# Mutations in an antibody Fv directed at a mycobacterial ESX-1 secretion-associated protein

Target, an ESX-1 secretion-associated protein from Mycobacterium: MYTDAALEQAVAEFAELDRVERIGETRGHLLTHLSDAVKALHKAASSLEQLRSNTVYDVEFVDGRDGRDVATFLDDSIRNTRAAYAVAHAVIDRETP

Starting Fv, with heavy (HC) and light (LC) chains each numbered sequentially: VH: QVQLQESGPGLVKPSQTLSLTCTVSAYSITNYAYWNWIRQHPGKGLEWIGYINYRGSTNYNPSLKSRVTISRDTSKNQFSLKLSSVTAADTAVYYCARIMPPIPFDSWGQGTTLTVSS VL: DIQMTQSPSSLSASVGDRVTITCRASQNIGDKLAWYQQKPGKVPKPLIYSADVLLSGVPSRFSGSGSGTDFTLTISSLQPEDVATYFCHQYSSEPNTFGAGTKLELK

This is the structural model for those sequences.
Amino acid sequence: MYTDAALEQAVAEFAELDRVERIGETRGHLLTHLSDAVKALHKAASSLEQLRSNTVYDVEFVDGRDGRDVATFLDDSIRNTRAAYAVAHAVIDRETP
Amino acid sequence: QVQLQESGPGLVKPSQTLSLTCTVSAYSITNYAYWNWIRQHPGKGLEWIGYINYRGSTNYNPSLKSRVTISRDTSKNQFSLKLSSVTAADTAVYYCARIMPPIPFDSWGQGTTLTVSS
Amino acid sequence: DIQMTQSPSSLSASVGDRVTITCRASQNIGDKLAWYQQKPGKVPKPLIYSADVLLSGVPSRFSGSGSGTDFTLTISSLQPEDVATYFCHQYSSEPNTFGAGTKLELK
Repeated sequence: MYTDAALEQAVAEFAELDRVERIGETRGHLLTHLSDAVKALHKAASSLEQLRSNTVYDVEFVDGRDGRDVATFLDDSIRNTRAAYAVAHAVIDRETP
Repeated sequence: QVQLQESGPGLVKPSQTLSLTCTVSAYSITNYAYWNWIRQHPGKGLEWIGYINYRGSTNYNPSLKSRVTISRDTSKNQFSLKLSSVTAADTAVYYCARIMPPIPFDSWGQGTTLTVSS
Repeated sequence: DIQMTQSPSSLSASVGDRVTITCRASQNIGDKLAWYQQKPGKVPKPLIYSADVLLSGVPSRFSGSGSGTDFTLTISSLQPEDVATYFCHQYSSEPNTFGAGTKLELK
């Protein structure tokens, strides 16, 4: 049996537990989405290489300035997304004993 | 881009302790990653030895665990392998390599050959 | 320990051939499989992770497939520079384990 103060304490404790669980779930989604983003960027780079291997199509897209810009942006995006994943993972691991 | 470079003696006598160091540049070994040692026997496949991670925690291949110590020096951005009581069976090329999830072994050193000979 | 059985141990093929190398895990590893290329006297080079994801700069003639226990590396049209030994690697559980390798040669 709870007094009014004990009941208020118990409600606050359950709310805090729920908040902590939601934070943990959201952290997991962040890591999953960043990992998926790295995979998607690698698949985009593979598609660009496939176009470069077929000299009949899209020569300007893959060999011109715009094609080089796409390759450069893909490489930069992969590097930055991997860095974001690493930082996020390290922060999460620091908060977990 | 991260670069790894092994250094060590090249030749070791049986029963001695092998000591190798991996120098890491362009990435701090205290950032999220796993710092691994892998070896390749002559004409054979690859064998994972173990790692030390960004927090300093270690994990070793059970087949070698009794003889292996992996350590790090964060001020020099280096990690090291000691393998005790070596025999001819430990003759191999030794690599250091990084795992930075989600990609495994994404960066390798050049490898250093260790020969155990009497 | 998860054993990785790789086949064939060696094979010879001509330029332009489709080459298939297989790897079987002794237990379910999901998609946690990587492929490496090692040319003579060189370090292993990562080609594929997560079973089917090519790393940057890997030619599109390389592809990976499979999940669970059975995995395949395919070179759609062999080139002379593809002469190498190929290894699979599971990273689902420790210890990390590798296939014994497939030595690919030109006819």

All structures and outcomes were computed, with each design judged by how its predicted interface scored and none by experiment.

## HC Pro102Ser/Asp106Glu

HC Pro102Ser/Asp106Glu scored below the starting Fv, which remained the parent, meaning the best design so far. In the parent's CDR-H3, Pro102 lay against target Ser35, Val38 and Tyr85, and Asp106 formed a salt bridge with target Arg82. The mutant could not be placed reliably, so a cost from losing proline's rigid, nonpolar ring was only a possibility.

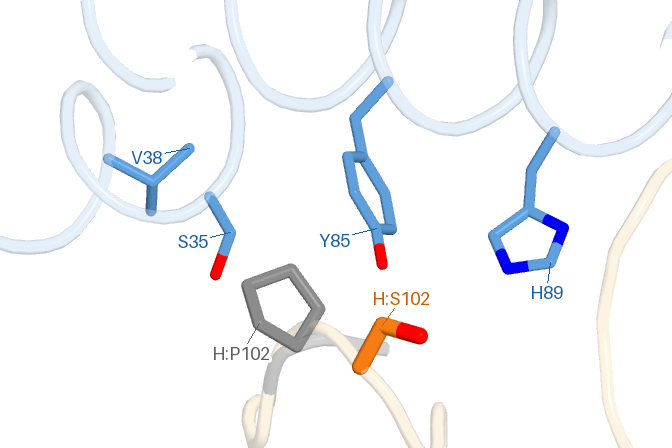
HC Pro102Ser overlaid on the parent's pose, with the old side chain gray, the new one orange and target Ser35, Val38, Tyr85 and His89 blue. Only one of the repeated predictions is pictured each time, with dashes for its possible hydrogen bonds; the text follows the consensus of the predictions, so the two can differ.

## HC Pro102Ser/Asp106Val, LC Tyr49Phe/Asp52Glu

Combining HC Pro102Ser/Asp106Val with LC Tyr49Phe/Asp52Glu also gave a score below the parent's. Valine lacked the charge that had paired with target Arg82, and phenylalanine lacked the hydroxyl of LC Tyr49, a hydrogen-bond partner of target His42. Either loss may have mattered, but no dependable pose emerged.

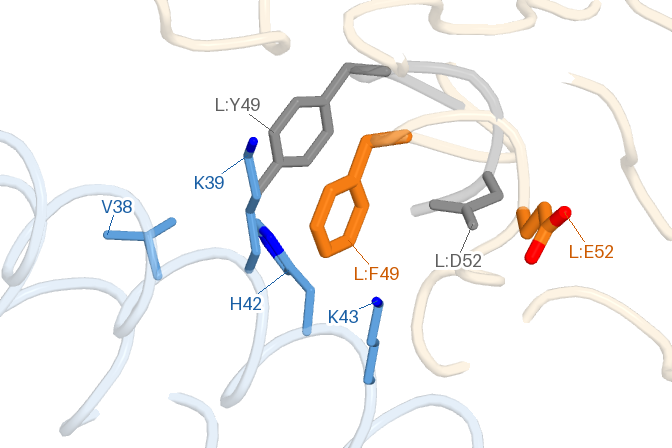
LC Tyr49Phe/Asp52Glu superimposed on the parent's pose, near target Lys39, His42 and Lys43.

## HC Tyr32Glu

HC Tyr32Glu scored level with the parent and was not kept. Tyrosine had touched target Ala86, His89 and Ala90, hydrogen bonding to the histidine, whereas glutamate met Ala86, Val87 and Ala90. HC Tyr34 now reached target His89 and HC Arg55 gained a salt bridge to target Asp93, which perhaps compensated.

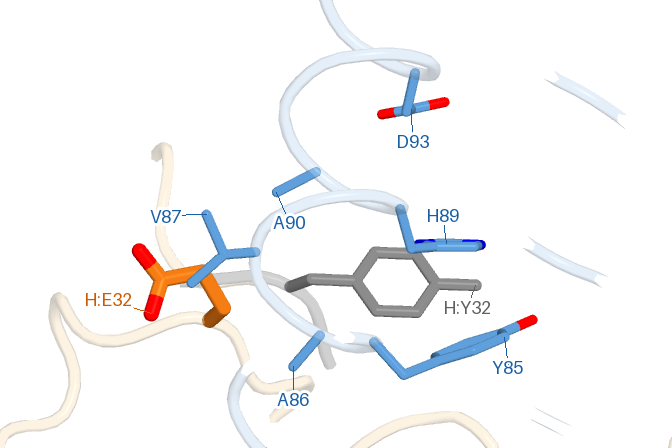
HC Tyr32Glu beside target Ala86, Val87, His89 and Ala90.

## HC Tyr32Gln/Met100Trp

With HC Tyr32Gln/Met100Trp the score was about unchanged, and the parent stayed. Glutamine, like glutamate, exchanged target His89 for Val87. Tryptophan spread across target Arg82, Ala83 and Ala86 but lacked methionine's backbone hydrogen bond to Arg82, so broader packing may have been offset by lost polar contacts.

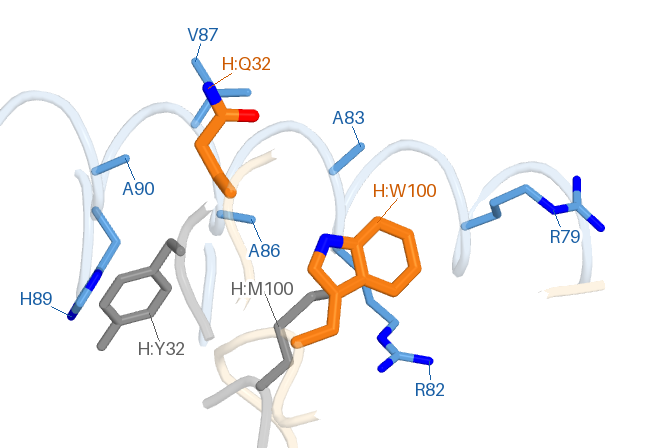
HC Tyr32Gln/Met100Trp along target Arg82, Ala83, Ala86, Val87 and His89.

## HC Tyr54His, LC Leu55Phe

The design carrying HC Tyr54His and LC Leu55Phe scored below the parent. HC Tyr54 had rested on target Asp93 and hydrogen bonded to it, while LC Leu55 only grazed target His42. The shorter histidine might not have preserved that bond, although the new pose was too uncertain to tell.

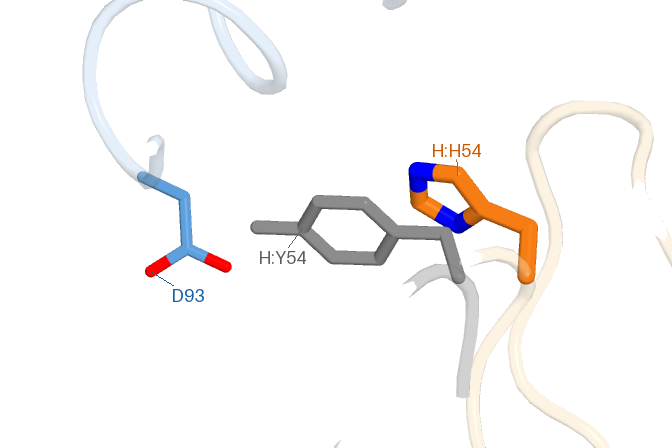
HC Tyr54His with target Asp93.

## HC Pro102Gly/Ile103Ala, LC Ser50Glu/Asp52Leu

HC Pro102Gly/Ile103Ala with LC Ser50Glu/Asp52Leu fell below the parent. The HC mutations trimmed side chains that had covered target Val38, Arg82 and Tyr85, and LC Ser50 had hydrogen bonded to target Lys39. A looser CDR-H3 with less nonpolar surface was a plausible cause, but the model offered no trustworthy arrangement.

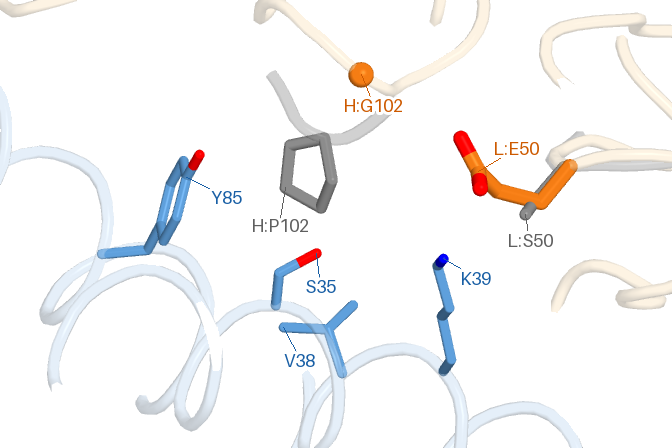
HC Pro102Gly and LC Ser50Glu overlaid on the parent's pose, with target Ser35, Val38, Lys39 and Tyr85.

## HC Pro102Val/Ile103Tyr

HC Pro102Val/Ile103Tyr roughly matched the parent and was set aside. Both new side chains retained bulk where the old ones had met target Val38, Tyr85 and Arg82. This hinted that nonpolar surface mattered more than proline itself, though the mutant's contacts could not be established.

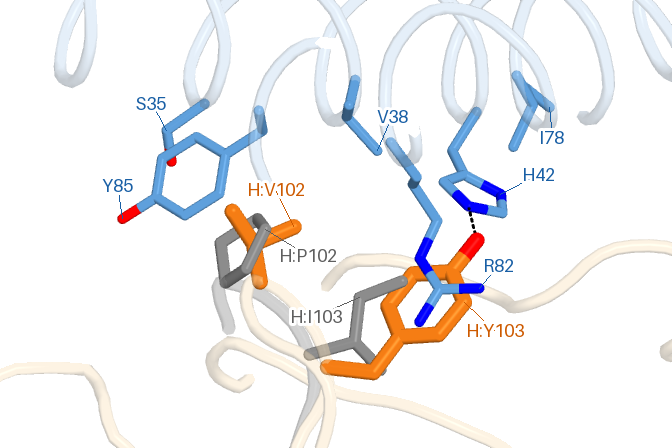
HC Pro102Val/Ile103Tyr among target Val38, His42, Arg82 and Tyr85.

## HC Met100Phe/Asp106Glu

HC Met100Phe/Asp106Glu scored far above the parent and replaced it. Phenylalanine kept the packing and backbone hydrogen bond at target Arg82 while extending onto Ala86, whose small side chain leaves room for a ring. Glutamate preserved the salt bridge to Arg82, and HC Arg98 no longer sat close to that like charge. HC Arg55 also gained a salt bridge to target Asp93. Fuller packing and reduced repulsion may both have contributed.

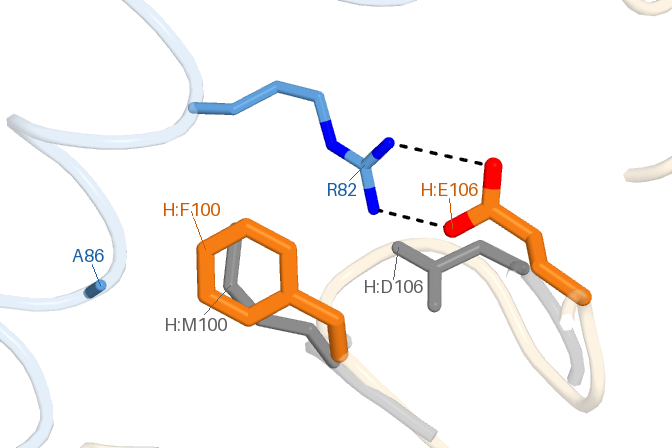
HC Met100Phe/Asp106Glu with target Arg82 and Ala86.

## HC Asn31Gly/Pro101Leu/Ile103Leu, LC Ser56Leu

Adding HC Asn31Gly/Pro101Leu/Ile103Leu and LC Ser56Leu lifted the score above the parent's, and all four were carried forward. HC Leu103 reached target His42 in addition to Arg82. LC Leu56 settled against target His42 and Ile78, where serine had only brushed the histidine. HC residue 101 stayed on target Tyr85, and HC residue 31 made no lasting contact in either form. Greater nonpolar coverage around His42 was a likely explanation, but no mutation was tested alone.

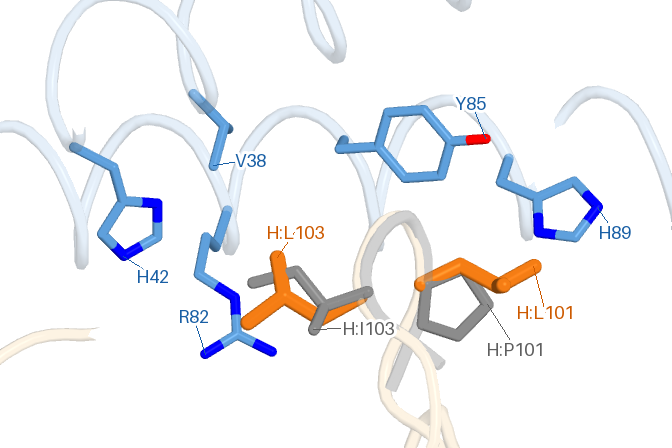
HC Pro101Leu/Ile103Leu facing target His42, Arg82 and Tyr85.

## HC Tyr32Val/Pro102Lys/Leu103Ile, LC Asp52Leu

HC Tyr32Val/Pro102Lys/Leu103Ile plus LC Asp52Leu scored far below the parent. The mutations removed the side chains that had hydrogen bonded to target His89 (HC Tyr32) and paired with target Lys43 (LC Asp52), and put a charge where proline had met target Val38 and Tyr85. Any of these could have hurt, and the mutant's position was unresolved.

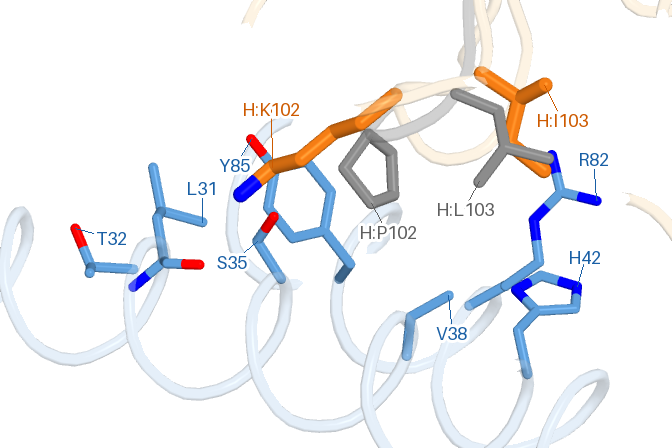
HC Pro102Lys/Leu103Ile superimposed on the parent's pose, near target Ser35, Val38, His42, Arg82 and Tyr85.

## HC Tyr54Glu/Phe100Tyr, LC Tyr49Pro/Asp52Thr

The score for HC Tyr54Glu/Phe100Tyr with LC Tyr49Pro/Asp52Thr was below the parent's. HC Tyr100 reproduced phenylalanine's contacts, suggesting that the cost lay elsewhere. HC Glu54 lost the hydrogen bond to target Asp93, LC Pro49 gave up target Lys39 and His42, and the neutral LC Thr52 could not sustain the salt bridge to target Lys43.

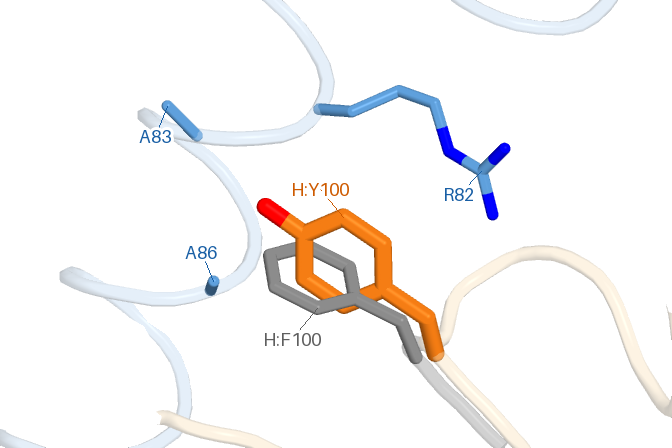
HC Phe100Tyr beside target Arg82, Ala83 and Ala86.

## HC Tyr54Arg/Phe100Leu, LC Tyr49Phe/Ser50Tyr

HC Tyr54Arg/Phe100Leu with LC Tyr49Phe/Ser50Tyr dropped far below the parent. Unlike the tyrosines they replaced, HC Arg54 and LC Phe49 made no persistent contact. HC Leu100 held target Arg82 but not Ala86, and LC Tyr50 touched target Lys39 without serine's hydrogen bond. HC Tyr32 also left target His89, so the penalty probably reflected losses across the interface.

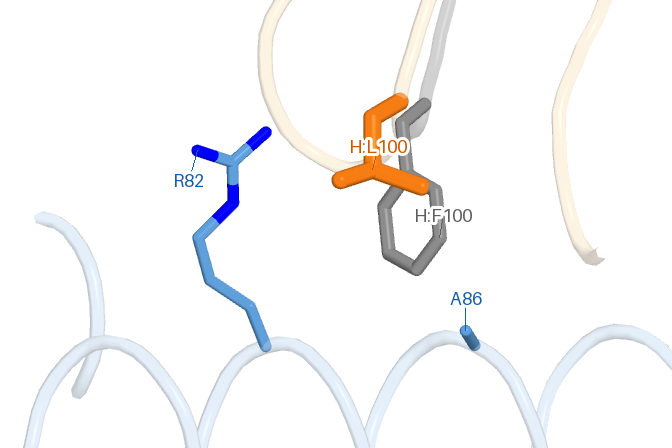
HC Phe100Leu with target Arg82 and Ala86.

## HC Tyr54His/Phe100Trp

HC Tyr54His/Phe100Trp likewise scored far below the parent. Histidine only skimmed target Asp93, to which tyrosine had hydrogen bonded. Tryptophan still covered target Arg82 and Ala86 but again lacked the backbone hydrogen bond, perhaps because its larger ring shifted the loop. The two effects could not be separated.

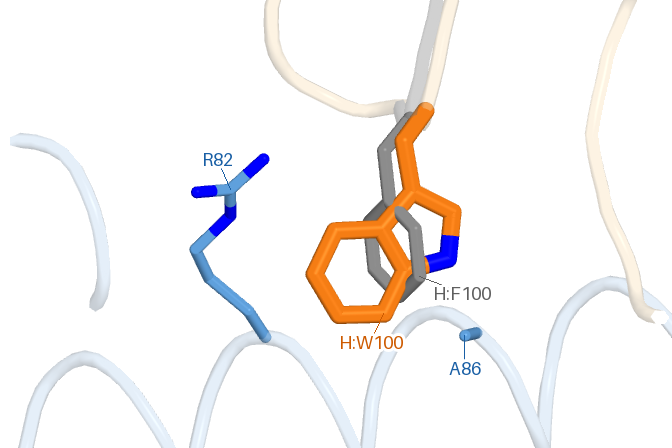
HC Phe100Trp next to target Arg82 and Ala86.

## HC Tyr34Trp, LC Ser50Asp

Together, HC Tyr34Trp and LC Ser50Asp scored below the parent. Tryptophan remained on target His89, and aspartate turned serine's hydrogen bond with target Lys39 into a salt bridge. LC Tyr49 lost its packing against that lysine, but given the seemingly favorable charge pair, the contacts did not clearly explain the decline.

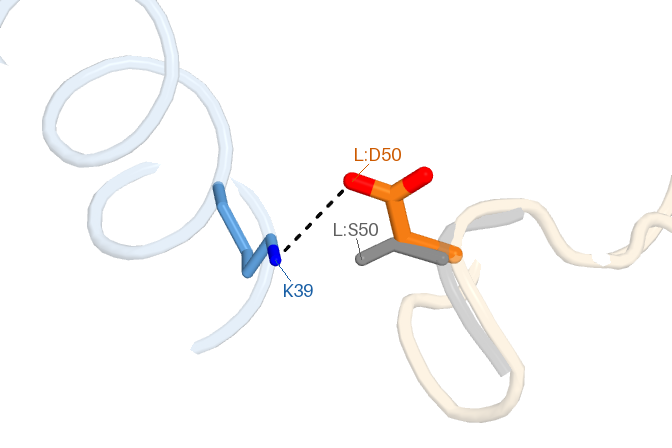
LC Ser50Asp with target Lys39.

## LC Leu55Phe

On its own, LC Leu55Phe scored above the parent and was retained. Neither side chain made sustained contact with the target, while HC Phe100 lost its backbone hydrogen bond to target Arg82 and HC Pro102 left target Val38. The contacts therefore did not account for the gain, although the ring may have supported neighboring loops. The result suggested that the earlier decline with this mutation arose from its partner, HC Tyr54His, or from the different parent.

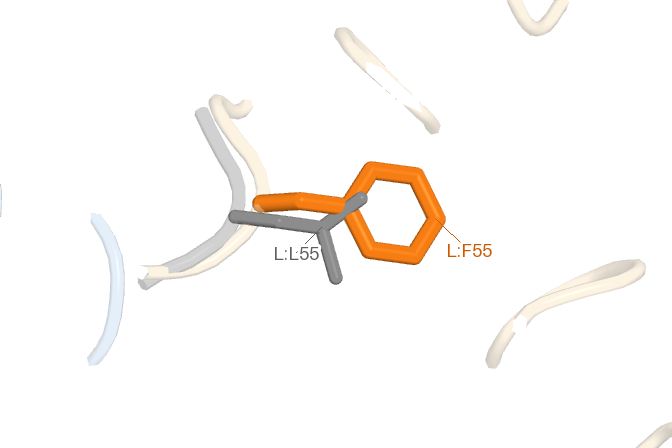
LC Leu55Phe, with no target residue near enough to be drawn.

## HC Glu106Asp

The reversion HC Glu106Asp put the score below the parent's. Aspartate still paired with target Arg82, but HC Arg98 again lay close to that arginine and HC Leu103 no longer packed against it. Glutamate's extra methylene thus appeared to allow a salt bridge with better geometry for the surrounding residues.

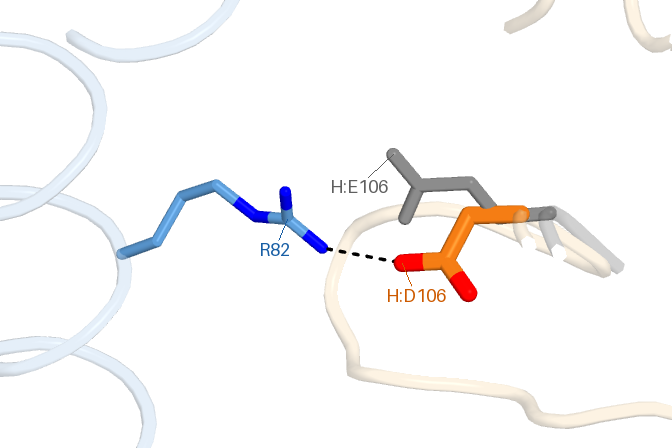
HC Glu106Asp opposite target Arg82.

## LC Tyr49Lys

LC Tyr49Lys scored far below the parent. At this framework position, lysine kept the hydrogen bond and packing with target His42 but lost contact with target Lys39. LC Leu56 also left His42, and HC Arg98 approached target Arg82. A flexible cation was presumably a poor substitute for an aromatic ring beside an already basic surface.

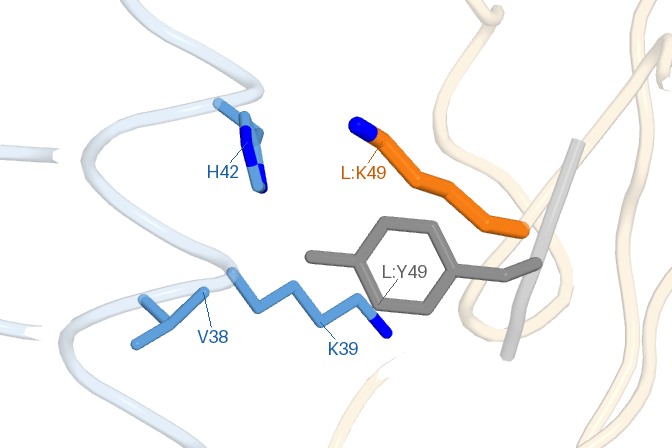
LC Tyr49Lys near target Val38, Lys39 and His42.

## HC Tyr32Gly/Phe100Glu/Leu101Pro, LC Leu56Ser

HC Tyr32Gly/Phe100Glu/Leu101Pro with LC Leu56Ser came in below the parent. HC Glu100 traded packing on target Arg82 and Ala86 for a salt bridge to Arg82, and LC Ser56 traded packing on target His42 and Ile78 for a hydrogen bond to His42. HC Gly32 lost tyrosine's contacts, while HC Pro101 stayed on target Tyr85. The new polar interactions apparently did not repay the lost packing.

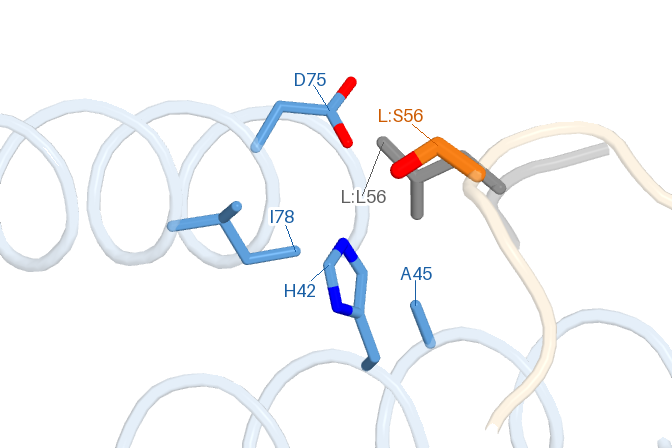
LC Leu56Ser among target His42, Ala45, Asp75 and Ile78.

## The final design and the target's preferences

The best design carried HC Asn31Gly/Met100Phe/Pro101Leu/Ile103Leu/Asp106Glu and LC Leu55Phe/Ser56Leu. It scored far above the starting Fv, and its interface was predicted with moderate confidence.

Final sequence: VH: QVQLQESGPGLVKPSQTLSLTCTVSAYSITGYAYWNWIRQHPGKGLEWIGYINYRGSTNYNPSLKSRVTISRDTSKNQFSLKLSSVTAADTAVYYCARIFLPLPFESWGQGTTLTVSS VL: DIQMTQSPSSLSASVGDRVTITCRASQNIGDKLAWYQQKPGKVPKPLIYSADVLFLGVPSRFSGSGSGTDFTLTISSLQPEDVATYFCHQYSSEPNTFGAGTKLELK

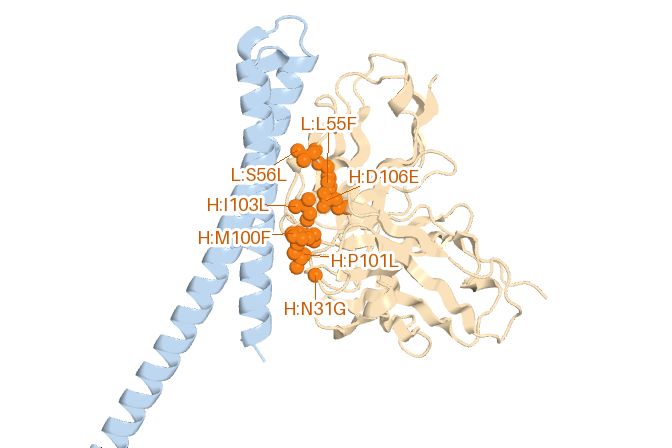
The final complex, with the target pale blue, the binder pale orange and side chains that differ from the start as orange spheres.

The predictions favored a binder that surrounded target Arg82 with both packing and a well-placed negative charge. HC Phe100 and Leu103 supplied the packing, and glutamate was preferred to aspartate at HC 106. Nonpolar residues at HC 101 and 102 covered target Tyr85.

Around target Lys39, His42 and Lys43, the favored arrangement had tyrosine at LC 49, serine at LC 50, nonpolar side chains at LC 53 and 56, and aspartates at LC 31 and 52 to pair with the lysines. Phenylalanine at LC 55 appeared to help indirectly. Target Asp93 was met by the hydrogen-bond donors HC Tyr54 and Arg55, and target His89 by HC Tyr32 and Tyr34, although HC 32 tolerated glutamate in the starting Fv.

The predictions most directly disfavored lysine at LC 49. Designs that replaced HC Tyr54, made HC 102 glycine, serine or lysine, or removed LC Asp52 also scored lower, though always with other mutations present. An added salt bridge was no guarantee of stronger predicted binding, particularly where packing was lost with it.